User: The target is a CarD-like/TRCF RNAP-interacting domain-containing protein from Chloroflexota, possibly just one domain of it. The binder is a nanobody, numbered sequentially along its chain.

Target: MSNTLSPMVKPPISIDFKRGDIVNALGQIGVVVDILQSTETNNICLYVRFVHNLGNARPYDMLELAPGRMLGVDKWTRATRGDLEQAIAKRRVRLDQEIDDLLNIVG

Starting binder: QVQLAETGGGLVQPGGARTLSCAASESVFGKFILGWYRQAPGKPRELVAEIDVDGNTLYGDSLKGRFTISRDNAANTVNLQMNNLAPEDTALYYCNARQIRDRLLHTYWGQGTQVTVSS

Predicted structure:
Amino acid sequence: MSNTLSPMVKPPISIDFKRGDIVNALGQIGVVVDILQSTETNNICLYVRFVHNLGNARPYDMLELAPGRMLGVDKWTRATRGDLEQAIAKRRVRLDQEIDDLLNIVG
Amino acid sequence: QVQLAETGGGLVQPGGARTLSCAASESVFGKFILGWYRQAPGKPRELVAEIDVDGNTLYGDSLKGRFTISRDNAANTVNLQMNNLAPEDTALYYCNARQIRDRLLHTYWGQGTQVTVSS
Repeated sequence: MSNTLSPMVKPPISIDFKRGDIVNALGQIGVVVDILQSTETNNICLYVRFVHNLGNARPYDMLELAPGRMLGVDKWTRATRGDLEQAIAKRRVRLDQEIDDLLNIVG
Repeated sequence: QVQLAETGGGLVQPGGARTLSCAASESVFGKFILGWYRQAPGKPRELVAEIDVDGNTLYGDSLKGRFTISRDNAANTVNLQMNNLAPEDTALYYCNARQIRDRLLHTYWGQGTQVTVSS
């Protein structure tokens, strides 16, 4: 347990998230696809692609105020490859259903 | 060096609607993640809506059904349609643009436009 005390207000988020890490952002599974640096603040930013939203990856500044519904990155936890595979499988099923629905409309 | 200017704020009755617009000084089409954030007094700034370079949108959970983000490439604006406004939506609303180049994140903010919902 005994983490070294951090000067941050919250328990230290590991700045050691890195490209390829799988994250759980309050139930949403994603992959860190890159590490960025903000030119405005010099903060480390995580560039993350979430399975539930397979559009472009989204940057998350580790030290900004918590963004919207997804609490700040300091609340994210690590997830496993199994978690990622399960999330992908669920997404594939949903996508296949959406495609089938479109085809059924056409006839 | 993008400059952003929000318009459309003001006083709105509960249940009312309003469209905020954000004009960009340069073309933002296809290069920027564009968003609307808001900050009520004494509260942290929070995401309202965001649209990425491909047009995919993301909303704050409680706002998705009432708020819609869109971009107008011809006018070089990003817009936020707000419906069924309540006093809890009173805040300073900011437009935001973010660009990723060579692992650097460039972020630009507008000055904000006040929306006040009161009876």

Where is the site?

Reply: It covers target strand residues Asp34 to Ser38, Cys45, Tyr47, Arg58 and Pro59, plus nearby loops. All structures and binding effects here are computed from a model's assessment of the interface, not measured.

User: The first trial puts valine in place of Ile100, in the binder's CDR3, which packs against target Leu36, Tyr47 and Pro59. Does the binder stick better?

Reply: No, predicted binding stays roughly level, so the start remains the working design. The pose shifts, but valine reaches the same three residues, suggesting that this hydrophobic patch tolerates a shorter side chain.

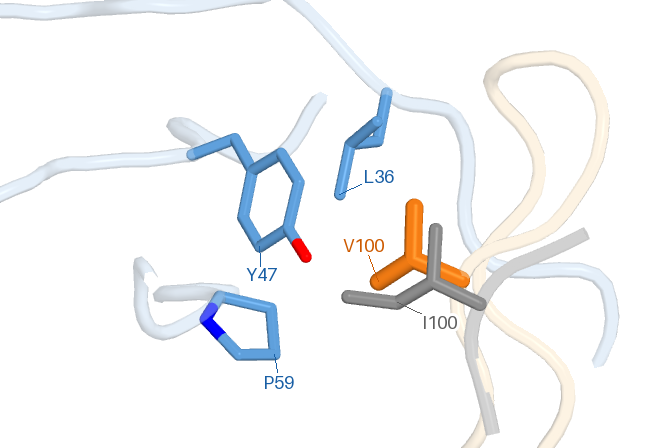
Valine replaces Ile100 beside target Leu36, Tyr47 and Pro59, with the old side chain gray, the new orange and the target blue. These views use one predicted model apiece and draw its polar contacts as dashes; the text goes by what most predictions agree on, which may be fewer bonds.

User: Is binding enhanced by glycine in place of Asp52, isoleucine in place of Leu104 and proline in place of Leu105? Asp52 grazes target Asn56, Leu104 touches Thr39, and Leu105 packs on Cys45 and Pro59 while pairing backbones with Gln37 and Thr39.

Reply: No, predicted binding is greatly diminished, with no reliable pose. Proline lacks the amide hydrogen for backbone pairing, making it a suspect, though the three changes are not separated.

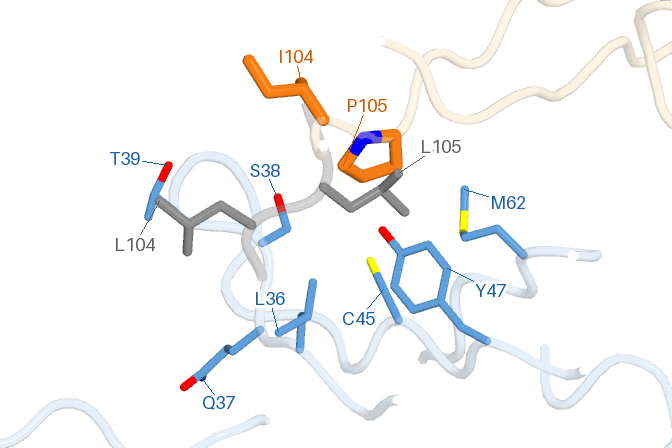
Isoleucine at 104 and proline at 105 appear near target Gln37, Thr39 and Cys45.

User: Take leucine in place of Ile33, phenylalanine in place of Ile51 and valine in place of Ile100. CDR1's Ile33 touches target Pro59, Ile51 has no steady contact, and Ile100 covers the hydrophobic patch. Improvement or liability?

Reply: A predicted improvement, and this becomes the working design. Leu33 reaches target Arg58 as well as Pro59, Phe51 grazes Arg58, and Val100 holds the patch. Binder Asp52 gains a salt bridge to Arg58. Valine alone is neutral, so the benefit presumably needs at least one of the other replacements.

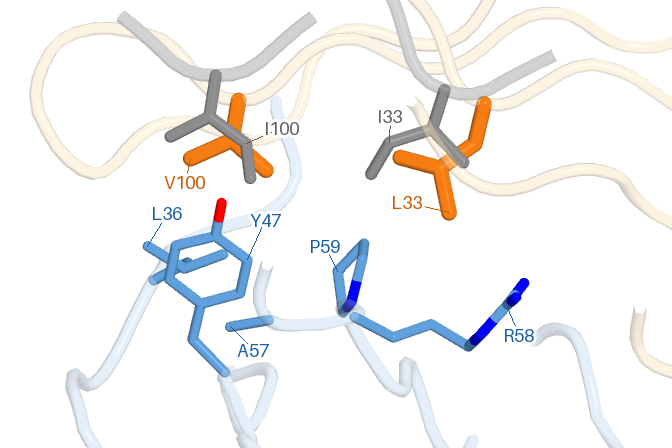
Leucine at 33 and valine at 100 appear with target Leu36, Tyr47, Arg58 and Pro59.

User: Binder Arg98 hydrogen-bonds to the backbone of target Pro59 and sits near the like-charged Arg58. Is lysine in place of Arg98 harmful or helpful?

Reply: Helpful, by prediction, so Lys98 joins the working design. The like charge remains, while that hydrogen bond and the Asp52 salt bridge disappear. However, the pose shifts, bringing binder framework residues Tyr37 and Trp109 against target Leu63. The slimmer side chain may allow this seating.

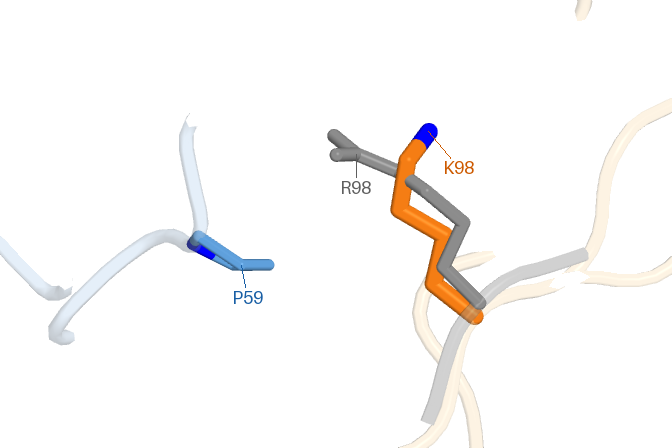
Lysine replaces Arg98 near target Pro59.

User: With tyrosine in place of Lys98, still close to target Arg58, should we expect improvement?

Reply: No, expect a large decline. Tyrosine packs on target Pro59, but the pose moves: binder Leu33 loses Pro59, and Tyr37 loses Leu63 and Glu64. The ring's bulk probably outweighs any relief from charge repulsion.

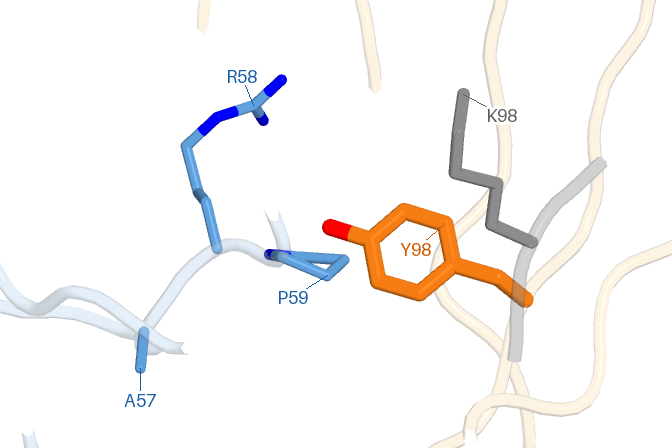
Tyrosine replaces Lys98 beside target Arg58 and Pro59.

User: Does the binder stick better with glutamine in place of Lys98, isoleucine in place of Val100 and tyrosine in place of His106? These neighbor target Arg58, the hydrophobic patch and Thr39, respectively.

Reply: No, predicted binding is far worse, and no dependable pose emerges. Isoleucine fits in the starting design, which casts more suspicion on the other two.

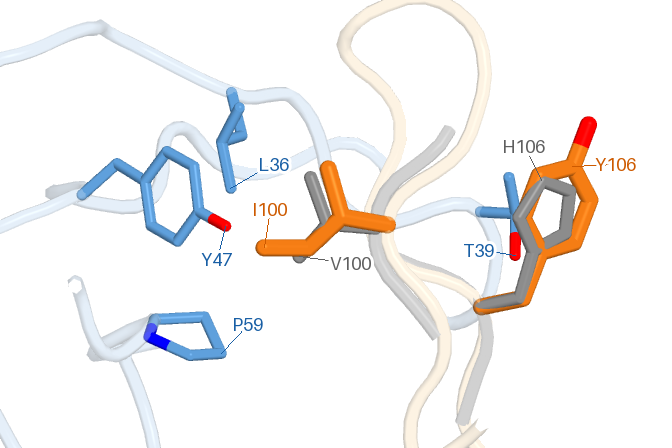
Isoleucine at 100 and tyrosine at 106 are overlaid on the earlier pose near target Leu36, Thr39, Tyr47 and Pro59.

User: Is binding enhanced by glutamine in place of both Leu33 and Val100, plus tryptophan in place of Arg103? The first two touch target Pro59, while Arg103 salt-bridges Asp34 and pairs backbones with Gln37.

Reply: No, it is predicted to fall sharply, leaving the pose unresolved. Making two greasy contacts polar and removing a charge pair could each contribute.

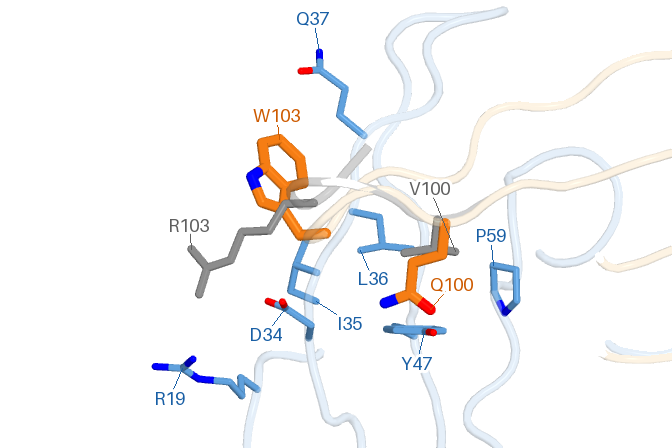
Glutamine at 100 and tryptophan at 103 are overlaid on the earlier pose near target Asp34, Leu36 and Tyr47.

User: Consider tyrosine in place of Val53, valine in place of Leu104 and isoleucine in place of Thr107. Val53 grazes target Asn56, Leu104 packs on Gln37 and Thr39, and Thr107 brushes Thr39 and Glu40. Improvement or liability?

Reply: A serious predicted liability. Tyr53 packs on target Asn56, and Ile107 gains Glu40, Asp61 and a backbone hydrogen bond to Thr39. Yet Val104 only skims its partners, and binder Tyr37, Leu58 and Arg103 lose packing. The new contacts seem a poor trade for the old.

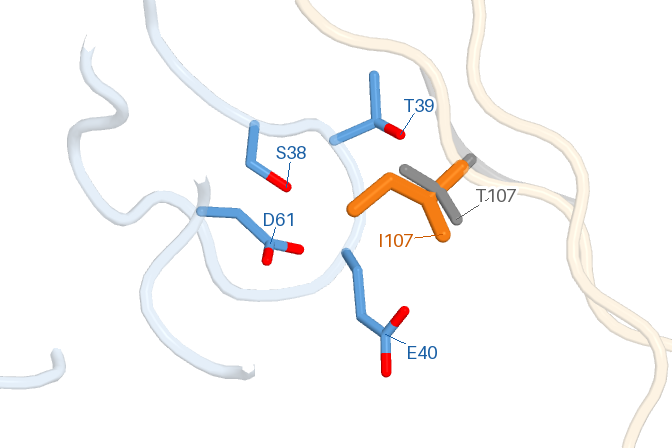
Isoleucine replaces Thr107 beside target Thr39, Glu40 and Asp61.

User: Is glutamate in place of both Asp52 and Asp54, with aspartate in place of Arg103, harmful or helpful? The first two skim the target around Asn56, and Arg103 pairs with Asp34.

Reply: Very harmful in the prediction, which finds no convincing pose. Facing target Asp34 with another acid plausibly turns attraction into repulsion, although the glutamates may also matter.

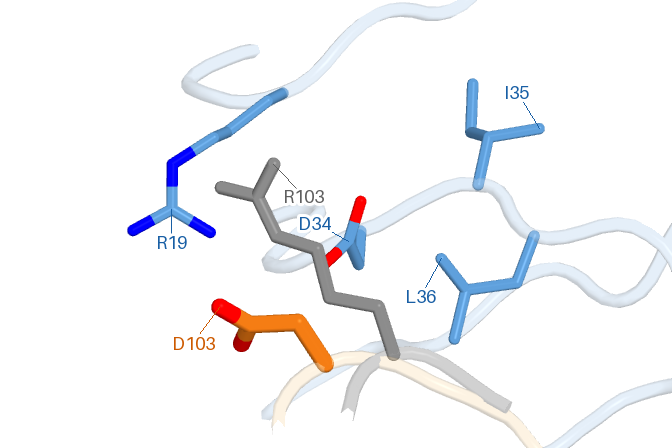
Aspartate replaces Arg103 near target Arg19 and Asp34.

User: Should we expect improvement from isoleucine in place of Leu33, Phe51 and Val100? Leu33 touches target Pro59, Phe51 has no steady partner, and Val100 covers the patch.

Reply: No, expect a decline. Ile33 keeps target Pro59 and Ile51 makes no steady contact, but Ile100 loses Pro59. Binder Leu105 also loses Cys45, and Tyr37 loses Leu63. This reverses the third trial, suggesting that trio still helps alongside Lys98.

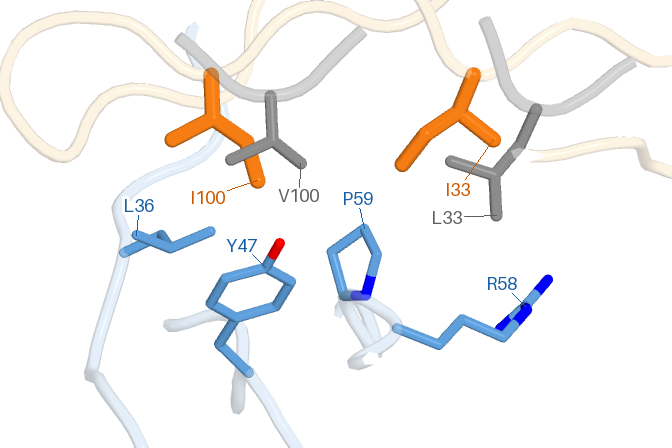
Isoleucines at 33 and 100 appear with target Leu36, Tyr47, Arg58 and Pro59.

User: Does proline in place of Val100, against target Leu36, Tyr47 and Pro59, make the binder stick better?

Reply: No, modelled binding is much worse, without a trustworthy pose. Proline is nonpolar too, but its constrained backbone may distort CDR3.

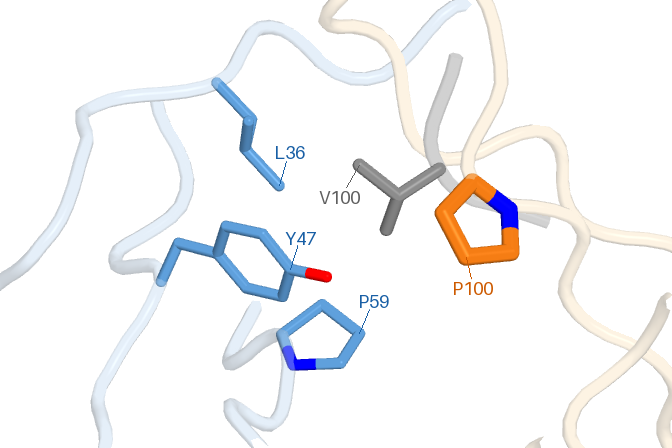
Proline at 100 is overlaid on the earlier pose beside target Leu36, Tyr47 and Pro59.

User: Is binding enhanced by aspartate in place of Val100, glutamine in place of Arg103 and tyrosine in place of Leu105? These contact the target's hydrophobic patch, Asp34, and Cys45, Pro59 and Asp61, respectively.

Reply: No, predicted binding drops steeply, and the pose is uncertain. A buried charge, a lost salt bridge and crowding are all possible causes.

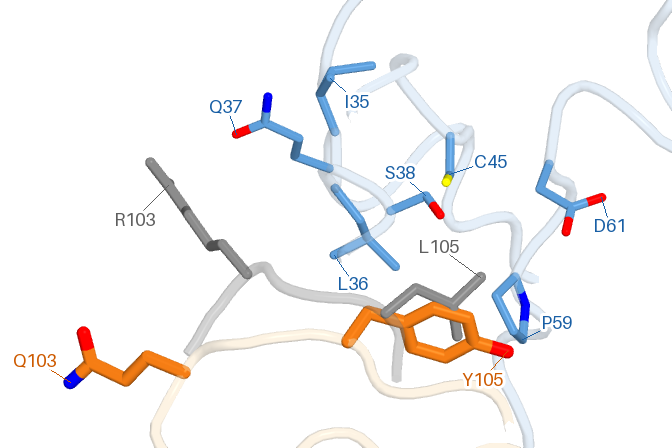
Glutamine at 103 and tyrosine at 105 are overlaid on the earlier pose near target Leu36, Gln37, Cys45 and Pro59.

User: CDR2's Asp54 only brushes target Gly55 and Asn56. Is leucine in place of Asp54 an improvement or a liability?

Reply: A major liability, as computed, with no credible pose. Such light contacts do not explain it. Aspartate may support the CDR2 turn or suit its exposure to water.

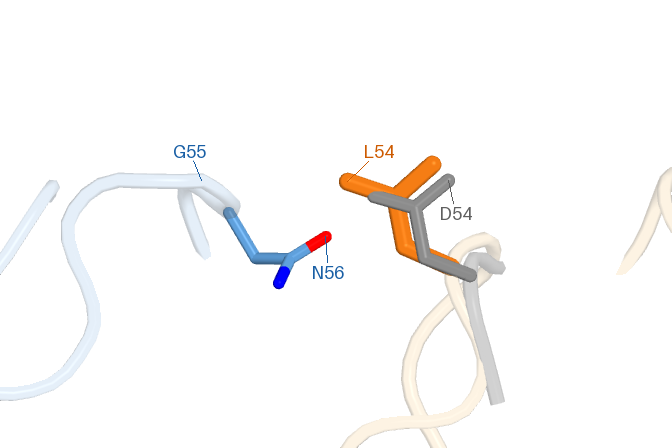
Leucine at 54 is overlaid on the earlier pose near target Gly55 and Asn56.

User: Take tyrosine in place of both Leu33 and Leu105, with glycine in place of binder Asn56. Both leucines pack on target Pro59, and the asparagine grazes target Asn53. Harmful or helpful?

Reply: Predicted to be severely harmful, with no settled pose. Two large rings might crowd target Pro59, though the glycine cannot be cleared.

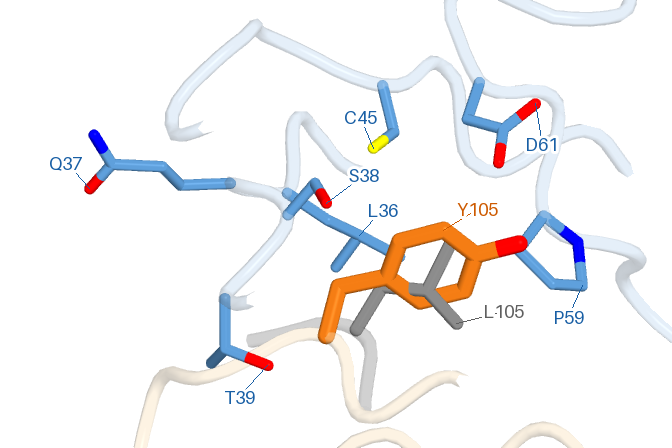
Tyrosine at 105 is overlaid on the earlier pose near target Cys45, Pro59 and Asp61.

User: Should we expect improvement from glutamine in place of binder Asn56, which lightly touches target Asn53?

Reply: No, expect no meaningful change, so the working design keeps asparagine. The longer amide hydrogen-bonds to target Asn53, but such a bond may simply replace one to water.

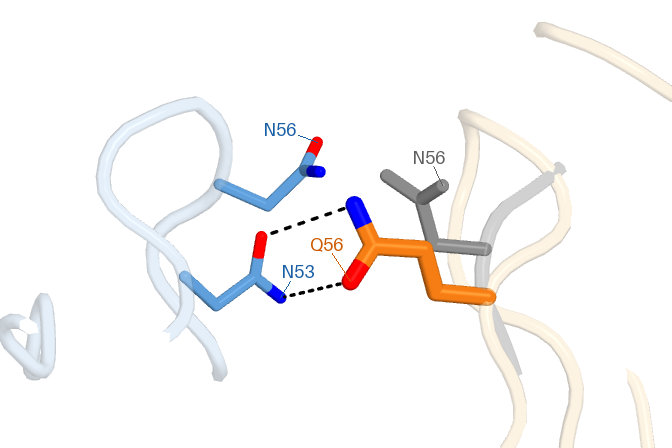
Glutamine replaces binder Asn56 near target Asn53 and Asn56.

User: Does serine in place of Leu105 make the binder stick better? The leucine pairs backbones with target Gln37 and Thr39 and packs on Cys45, Pro59 and Asp61.

Reply: No, predicted binding is far weaker, and no firm pose remains. Serine can still make backbone hydrogen bonds, so leucine's hydrophobic bulk appears important in itself.

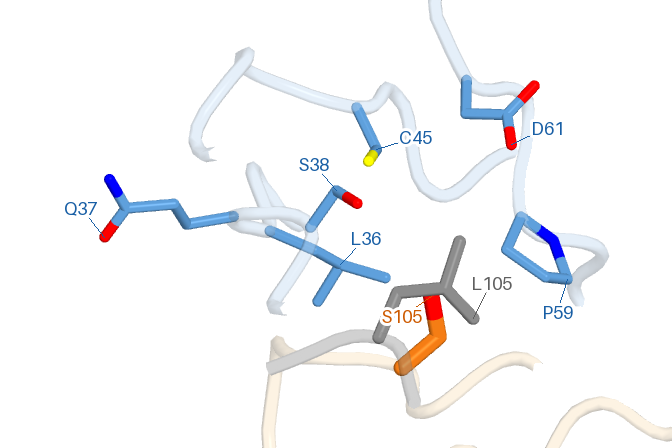
Serine at 105 is overlaid on the earlier pose near target Gln37, Cys45, Pro59 and Asp61.

User: Is binding enhanced by alanine in place of Glu50, which salt-bridges target Arg58?

Reply: No, computed binding is greatly diminished. Alanine has no steady contact, binder Tyr37 loses its hydrogen bond to target Glu64, and binder Asp61 leaves Met70. The salt bridge probably helps position this whole face.

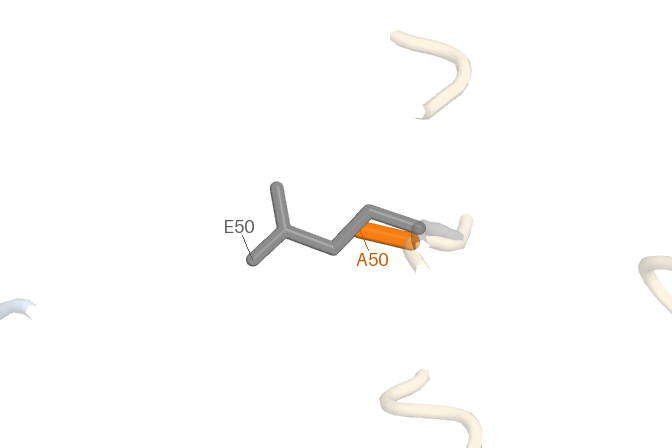
Alanine replaces Glu50, with the old binder overlaid on the new pose and no target residue close enough to draw.

User: Which design comes out best overall?

Reply: The working design from the fourth trial, carrying Leu33, Phe51, Lys98 and Val100. Its predicted binding is far better than the start's, with moderate confidence in the interface.

Final binder: QVQLAETGGGLVQPGGARTLSCAASESVFGKFLLGWYRQAPGKPRELVAEFDVDGNTLYGDSLKGRFTISRDNAANTVNLQMNNLAPEDTALYYCNAKQVRDRLLHTYWGQGTQVTVSS

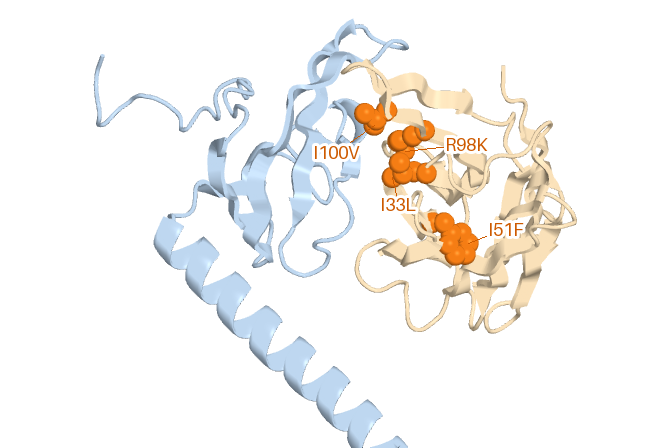
The final complex shows the target pale blue, the binder pale orange and side chains that differ from the start as orange spheres.

User: What does this target want from a binder?

Reply: The predictions favor a CDR3 that pairs backbones with target Gln37 and Thr39, with leucine at 105 against Cys45 and Pro59 and a compact branched side chain at 100 on Leu36, Tyr47 and Pro59. They favor Glu50 opposite target Arg58, and lysine at 98, which accompanies framework packing on target Leu63. Binder Leu33, Phe51 and Val100 are supported as a group. Arg103 opposite target Asp34 looks worth keeping, though it is never changed alone.

They disfavor proline at 100, serine at 105, tyrosine at 98, leucine at 54 and alanine at 50. Extra contacts at the edge bring no predicted gain when they displace established packing.